# Side-chain swaps in a minibinder against a PemK/MazF family toxin

The target was a type II toxin-antitoxin system PemK/MazF family toxin from Burkholderiales: MRGDLVTIATQGDLGKPRPALVIQSDLFHEHPTLTVLPVTGTLVSAPLLRVTVHATPENGLQKTSQIMIDKAITVKQEKVGPAFGRLDANGLIEIERALAVFLGIAK

The starting design was an 82-residue minibinder: DEELVRKLIKGVRILIRWLKETDDEESKEFLASVIKRIIKKLRKLAKELDKKSRKKLKKIIKRFIKLVRREYGNFNDDDDDD

Predicted structure:
Amino acid sequence: MRGDLVTIATQGDLGKPRPALVIQSDLFHEHPTLTVLPVTGTLVSAPLLRVTVHATPENGLQKTSQIMIDKAITVKQEKVGPAFGRLDANGLIEIERALAVFLGIAK
Amino acid sequence: DEELVRKLIKGVRILIRWLKETDDEESKEFLASVIKRIIKKLRKLAKELDKKSRKKLKKIIKRFIKLVRREYGNFNDDDDDD
Repeated sequence: MRGDLVTIATQGDLGKPRPALVIQSDLFHEHPTLTVLPVTGTLVSAPLLRVTVHATPENGLQKTSQIMIDKAITVKQEKVGPAFGRLDANGLIEIERALAVFLGIAK
Repeated sequence: DEELVRKLIKGVRILIRWLKETDDEESKEFLASVIKRIIKKLRKLAKELDKKSRKKLKKIIKRFIKLVRREYGNFNDDDDDD
């Protein structure tokens, strides 16, 4: 579901298991793939490309993390772990705004 | 309910496979933390199952903990049974 935090494991620089945020609309829930934003525990100063999220009981993150706006990836549903947490509504709105800026949809 | 329990069981099996396949300690710690959260959720859902299904689920959870400890030796399961 959009806004869920899941575990992914992919090849390349993000190949080790890591948290990821589901950004795919629920309208496409039957699609065999899922588009997500990776989450990193490595904090950098990159406004608009990294959105900081603090650990909460509801999101299930172990530590303050950053959502990587510029690193959207699409993975097969079978390579996605179960949801272990959710981003709150305000956090998801912040991600959506950052995505719109990154994708050139918003001014 | 029963469909959610089945999905979570399948999900834990995937996470345990990834735990076996990774040699990075940070990744092992992360996977173990996720498995712990999902096992806690499974225990919560078990209260909504009939007695036979709850007993079966408890056996599955015990097997998962054993497998995780084999791969991550200091896996600390917060046992909520009284």

The binder's first two helices faced a site built from target strands (Thr7 to Ala9, Arg18, Pro19, Phe84) and loops (including Lys16, Pro17, Pro57, Gln62, Lys63 and Gln77 to Pro82). From helix 1, binder Leu15 lay against target Thr7 and Pro82, and binder Trp18 against Thr7 to Ala9, Pro17 and Lys79.

All structures and all effects on binding were computed, not measured. Each mutant was compared with the parent sequence, meaning the best design up to that point.

## L31R/K41F

In helix 2, binder Leu31 rested on target Pro17, while binder Lys41 had no lasting partner. Here L31R/K41F sharply lowered predicted binding. The mutant could not be placed reliably on the target. Arginine may suit a nonpolar proline contact poorly, but neither swap was tested alone.

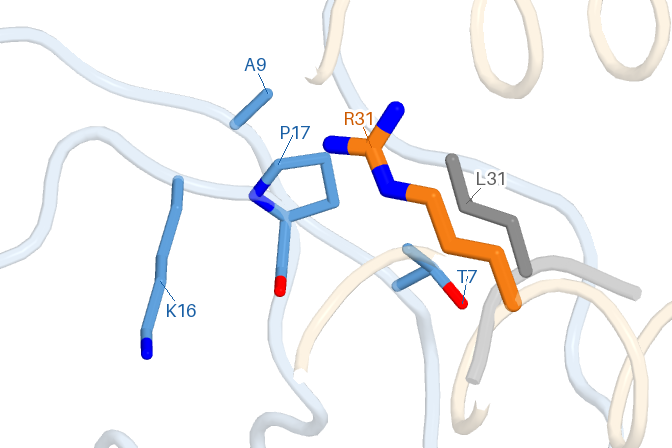
L31R laid onto the earlier design's pose near target Thr7, Ala9, Lys16 and Pro17, with the old side chain gray, the new one orange and target residues blue. Throughout, dashed lines are the polar contacts of just the one model drawn; the text counts only contacts that most of the models share.

## F30L/V34P

Binder Phe30, in helix 2, covered target Thr7, Pro17, Arg18, Pro19 and Phe84; one turn along, Val34 also met Phe84. Against the target, F30L/V34P was predicted to perform far worse than the parent sequence. No dependable binding arrangement emerged. Proline lacks the amide hydrogen that a helix needs, so it may have distorted helix 2, compounding the loss of the ring.

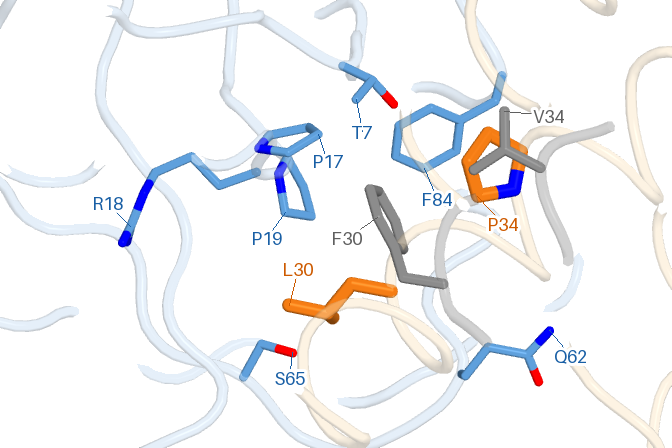
F30L/V34P with target Thr7, Pro17, Arg18, Pro19 and Phe84.

## E26F

Binder Glu26, early in helix 2, formed a salt bridge with target Lys63. In summary, E26F was a large predicted setback. The mutant's position on the target was uncertain. Phenylalanine cannot pair with a lysine's charge as glutamate does, which probably explains much of the loss.

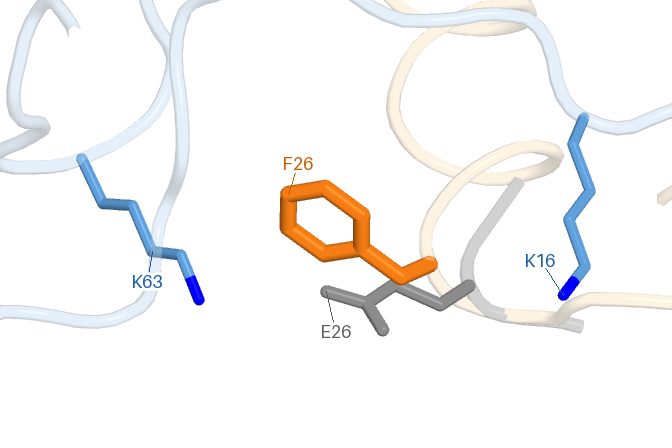
E26F with target Lys16 and Lys63.

## E29L/F30L

Binder Glu29 only grazed target Gln62, while its neighbor Phe30 spanned the patch from Thr7 to Phe84. One would expect E29L/F30L to bind more weakly than the parent sequence. Leu29 remained marginal, and Leu30 kept target Pro17, Arg18 and Pro19 but missed Thr7 and Phe84. Binder Trp18 gained Gly81, but Leu15 left Thr7 and the Glu26 salt bridge disappeared. Leucine may fill this patch less well than a flat ring.

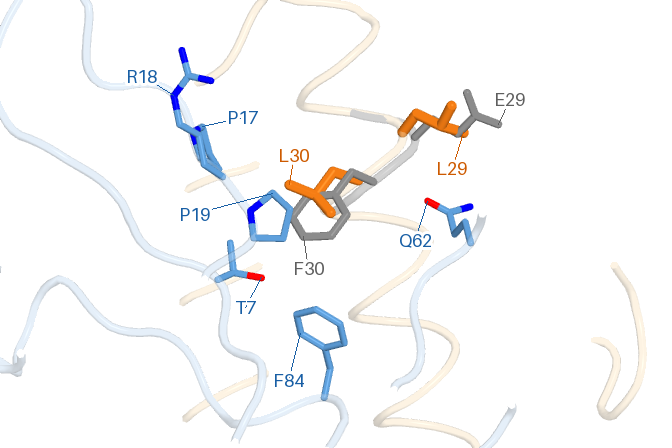
E29L/F30L with target Thr7, Pro17, Arg18, Pro19, Gln62 and Phe84.

## R37Y

From helix 2, binder Arg37 hydrogen-bonded to the backbone of target Pro57 and Phe84 and lay against Gly60. The computed verdict on R37Y was greatly reduced binding. No trustworthy complex was obtained. Arginine's long arm ends in several hydrogen-bond donors, and a rigid tyrosine probably could not bridge the same backbone groups.

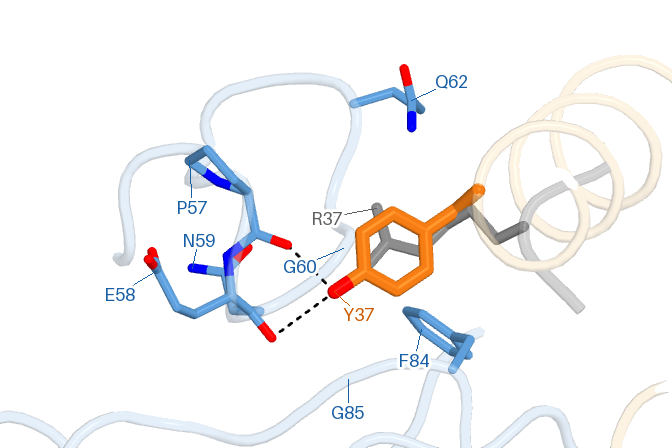
R37Y with target Pro57, Gly60, Gln62 and Phe84.

## R37E

This swap reversed the charge of binder Arg37, the link between the backbones of target Pro57 and Phe84. By prediction, the R37E binder should bind less avidly than the parent sequence. Its placement was again unresolved. Glutamate cannot donate hydrogen bonds to backbone carbonyls and would likely repel them.

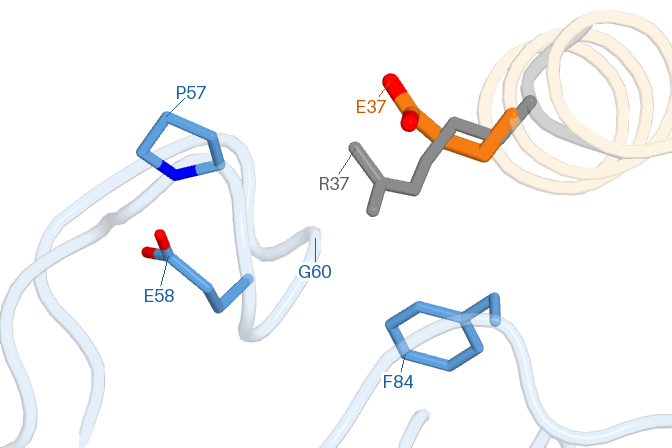
R37E with target Pro57, Glu58, Gly60 and Phe84.

## S27A

Binder Ser27, in helix 2, just brushed target Lys16 and Pro17. Here S27A raised predicted binding and was carried forward. Ala27 nestled against both residues; binder Val34 also reached Thr7, while Trp18 left Lys79. A methyl group plausibly suits the proline ring and lysine's hydrocarbon stem better than a hydroxyl does, and alanine also favors helices.

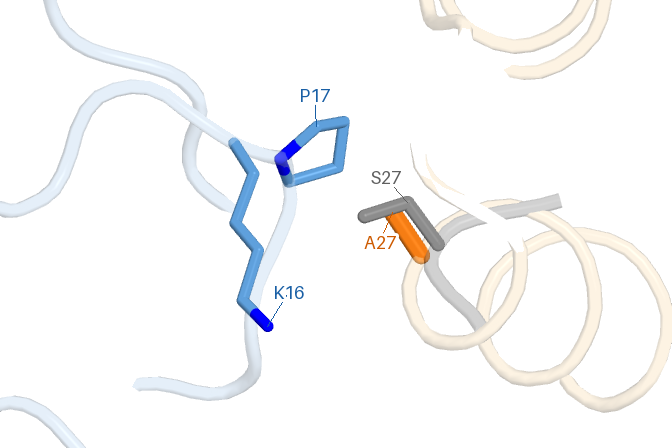
S27A with target Lys16 and Pro17.

## F30Y/V34N

Binder Phe30 and Val34 now shared target Thr7 and Phe84, with Phe30 also covering Pro17 to Pro19. Against the target, F30Y/V34N was predicted to fare far worse than the parent sequence. The model found no convincing fit. Tyrosine may have crowded the patch, or polar asparagine may have suited Phe84 poorly; these effects could not be separated.

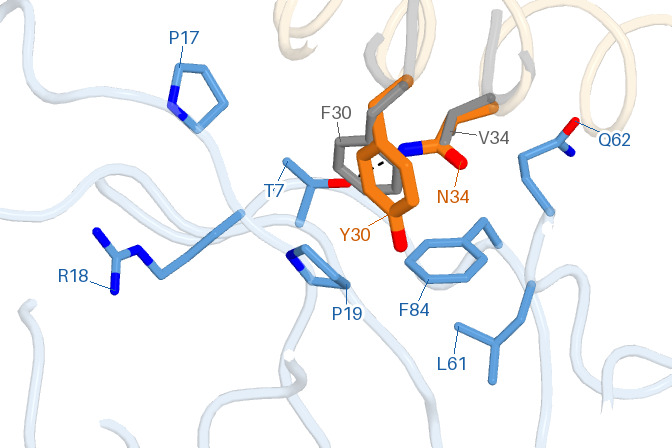
F30Y/V34N with target Thr7, Pro17, Arg18, Pro19 and Phe84.

## D1S/I14K

Neither binder Asp1, at the chain's start, nor Ile14, in helix 1, had a persistent target contact. In summary, D1S/I14K was a predicted improvement, and both swaps joined the parent sequence. Ser1 stayed uninvolved, but Lys14 hydrogen-bonded to the backbone of target Glu78 and Val80. Binder Trp18 picked up Lys79 and Val80, while Phe30 lost Pro17 and Val34 lost Thr7. The lysine's bonds are a plausible explanation, though it was never tested alone.

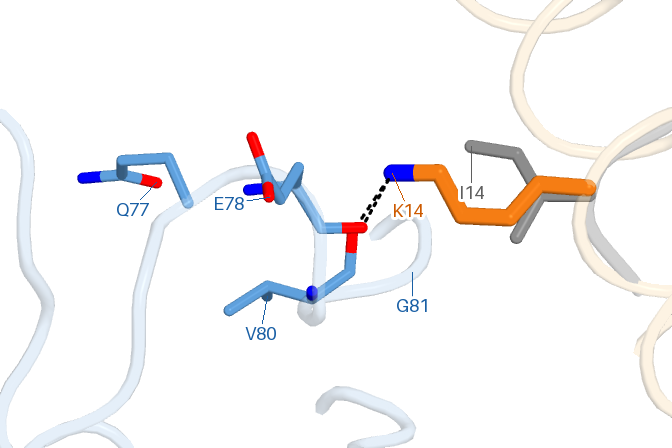
I14K with target Gln77, Glu78, Val80 and Gly81.

## L49V

Binder Leu49 sat in a loop, away from the target. One would expect L49V to bind about as tightly as the parent sequence. Val49 made no contact either, consistent with a modest swap outside the interface, and it was not kept.

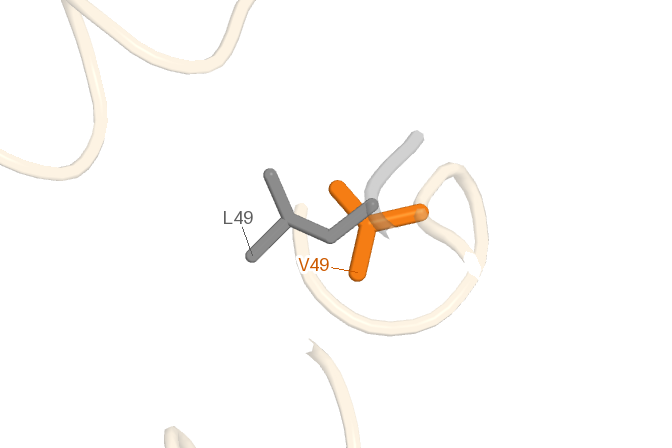
L49V, with no target residue near enough to draw.

## R37H

Binder Arg37 still tied together the backbones of target Pro57 and Phe84, passing over Gly60. The computed verdict on R37H was greatly reduced binding. His37 kept Gly60 and the Phe84 hydrogen bond but missed Pro57. Binder Lys14 also lost its bond to Glu78, although Phe30 regained Pro17. Histidine seems too short to hold both backbone sites.

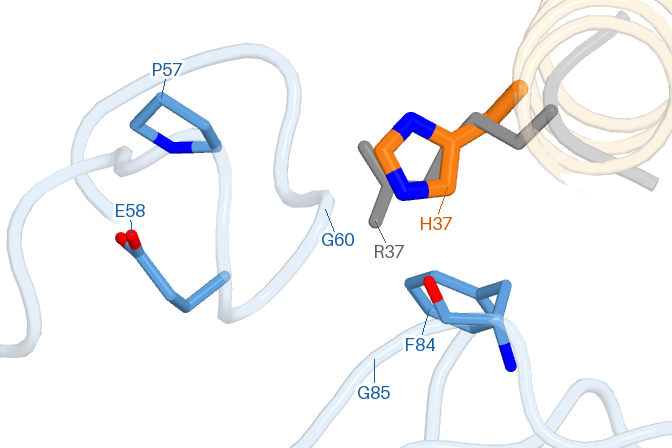
R37H with target Pro57, Gly60, Phe84 and Gly85.

## F30R/V34I

Binder Phe30 lay across target Thr7, Arg18, Pro19 and Phe84, and Val34 leaned on Phe84. The F30R/V34I binder should, by prediction, bind far less avidly than the parent sequence. Arg30 touched Pro19 and hydrogen-bonded to the Pro17 backbone but gave up the ring's other partners, while Ile34 kept Phe84. Binder Leu15 left Thr7, and Ser33 left Gln62. Lost ring packing and extra bulk at position 34 could both have contributed.

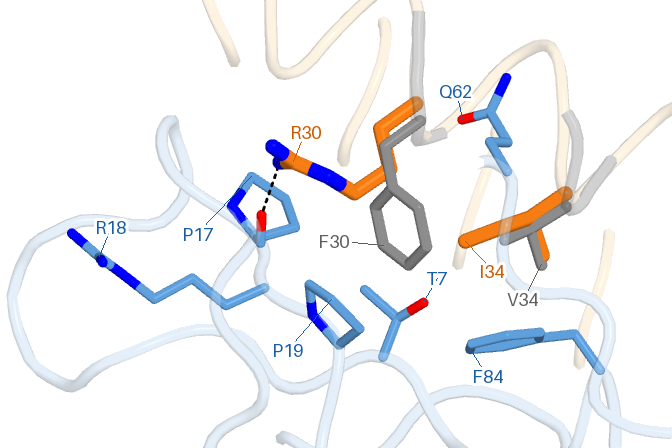
F30R/V34I with target Thr7, Pro17, Arg18, Pro19 and Phe84.

## E29A

Binder Glu29 skimmed target Gln62 from helix 2. Here E29A held predicted binding roughly steady and was not adopted. Ala29 was just as peripheral, suggesting that the glutamate contributed little.

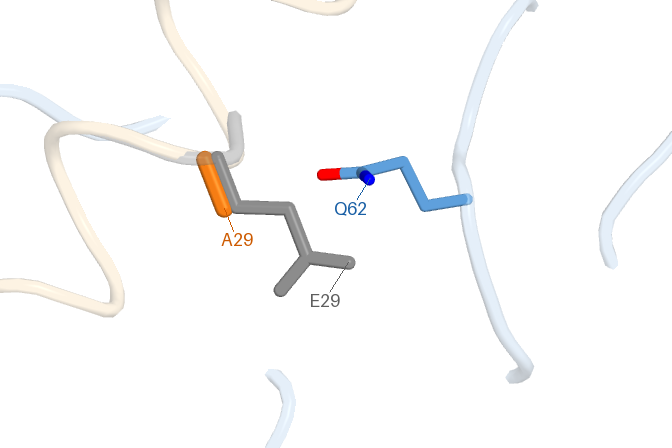
E29A with target Gln62.

## R37N

This swap put a short amide in place of binder Arg37, which reached target Pro57, Gly60 and Phe84. Against the target, R37N was predicted to perform worse than the parent sequence. Asn37 scarcely met Gly60 and made neither backbone bond, though binder Ser33 gained a hydrogen bond to Gln62. Asparagine can donate hydrogen bonds but apparently lacked the reach.

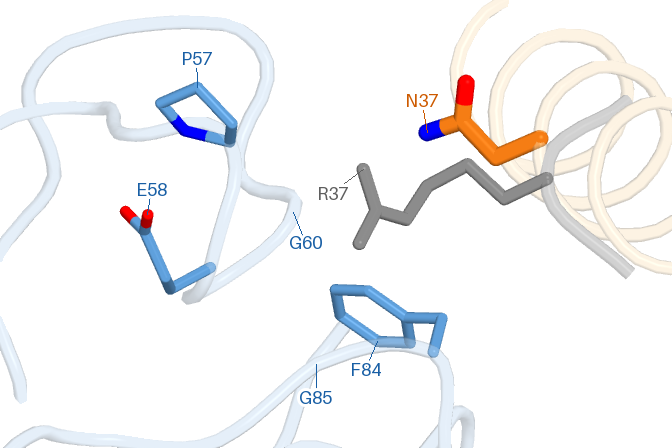
R37N with target Pro57, Gly60, Phe84 and Gly85.

## F30H

Binder Phe30 pressed against target Thr7, Arg18, Pro19 and Phe84 without hydrogen-bonding to them. In summary, F30H was a predicted improvement and entered the parent sequence. His30 preserved that packing and added a hydrogen bond to Thr7, while binder Thr22 and Ala27 settled against Pro17. Histidine probably succeeded by combining a compact, flat ring with a nitrogen placed to meet the threonine hydroxyl.

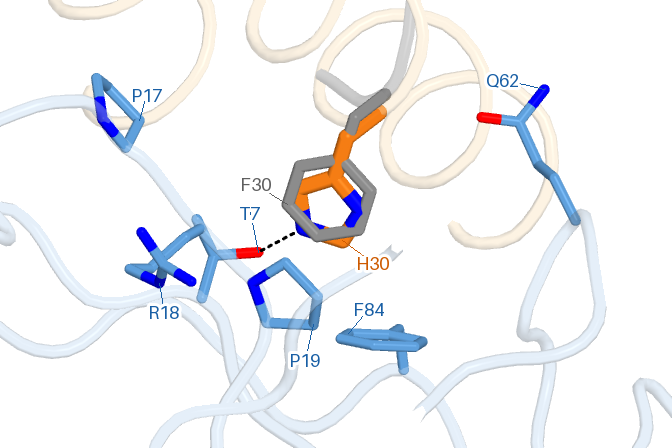
F30H with target Thr7, Pro17, Arg18, Pro19 and Phe84.

## K41R

Binder Lys41, in helix 2, had no regular target partner. One would expect K41R to bind about as tightly as the parent sequence. Arg41 hydrogen-bonded to the backbone of target Ala83, but binder Thr22 lost Pro17 and Ala27 lost Lys16. These changes may have offset each other, and lysine was retained.

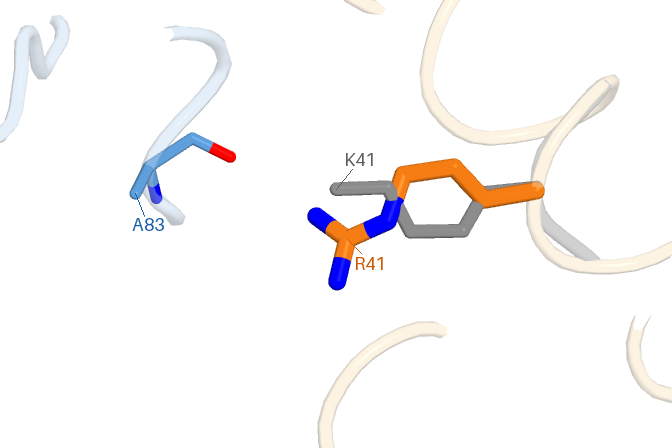
K41R with target Ala83.

## H30Q/S33Q

Binder His30 bonded to target Thr7 and covered Arg18, Pro19 and Phe84, while Ser33 rested against Gln62. The computed verdict on H30Q/S33Q was reduced binding. Gln33 kept Gln62, but Gln30 held only Pro19, and binder Ala27 lost Pro17. This suggests that polarity without a ring is insufficient at position 30, although Gln33 may share responsibility.

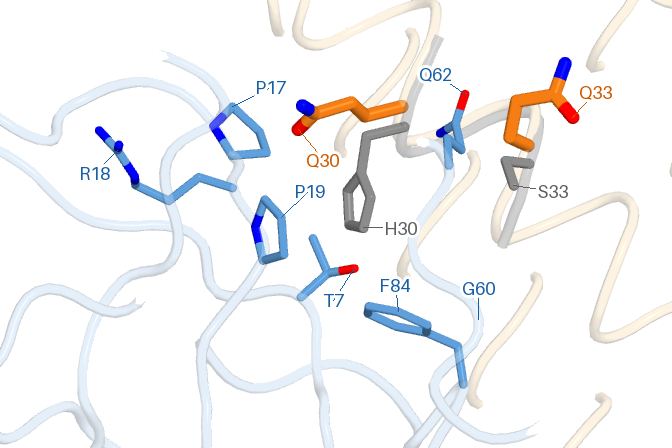
H30Q/S33Q with target Thr7, Arg18, Pro19, Gln62 and Phe84.

## E29Q/V34I

Binder Glu29 lay at the fringe of target Gln62, and Val34 sat against Phe84. The E29Q/V34I binder should, by prediction, bind far less avidly than the parent sequence. Both new residues kept the old contacts; binder Ser33 gained a hydrogen bond to Gln62, and Arg37 lost Gly60. These shifts hardly explain so large a drop. Since position 29 tolerated alanine, isoleucine's extra bulk is the likelier cause, though it was never isolated.

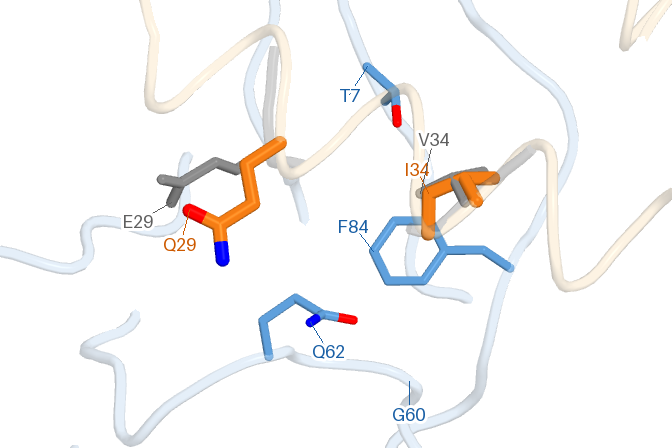
E29Q/V34I with target Thr7, Gly60, Gln62 and Phe84.

## K56R

Binder Lys56 lay in helix 3, clear of the target. Here K56R left predicted binding about the same and was not kept. Arg56 also found no partner, and binder Thr22 slipped off target Pro17. Conserving a charge away from the site would be expected to matter little.

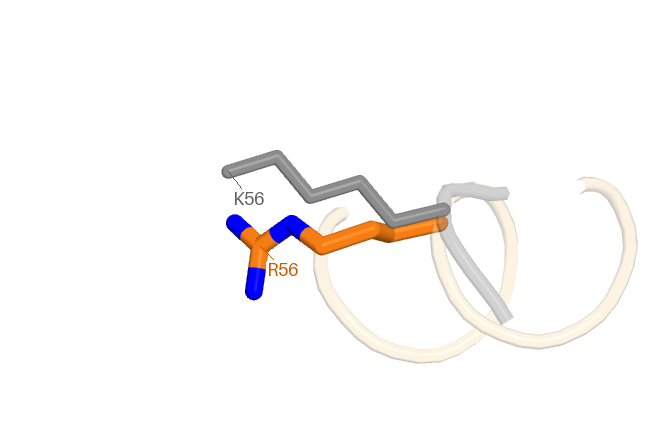
K56R, with no target residue close enough to show.

## The final design

The best design carried D1S/I14K/S27A/F30H: SEELVRKLIKGVRKLIRWLKETDDEEAKEHLASVIKRIIKKLRKLAKELDKKSRKKLKKIIKRFIKLVRREYGNFNDDDDDD

It was predicted to bind far better than the starting design, with a confidently modelled interface.

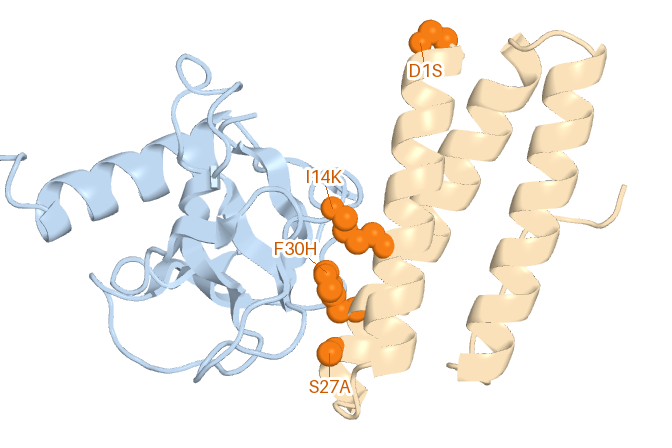
The whole final complex, with the target pale blue, the binder pale orange and side chains that differ from the start as orange spheres.

## What this target wants from a binder

The predictions favor a compact ring at binder position 30, best of all histidine, which covered target Arg18, Pro19 and Phe84 while bonding to Thr7. They favor arginine at 37 to bridge the Pro57 and Phe84 backbones, alanine at 27 against Lys16 and Pro17, and glutamate at 26, which finally paired with both Lys16 and Lys63. Lysine at 14, bonding to the Glu78 and Val80 backbones, and valine at 34, against Phe84, also appear favored, though the evidence came from paired swaps.

Binder Leu15, Trp18, Leu31 and Ile38 supplied nonpolar packing, and Asp24 paired with target Lys16, but none was varied alone. Positions 29, 41, 49 and 56 each tolerated a swap without predicted gain. The predictions argue against replacing Arg37, exchanging the charge at 26 for an aromatic ring and, less conclusively, removing the ring at 30 or putting proline, asparagine or isoleucine at 34.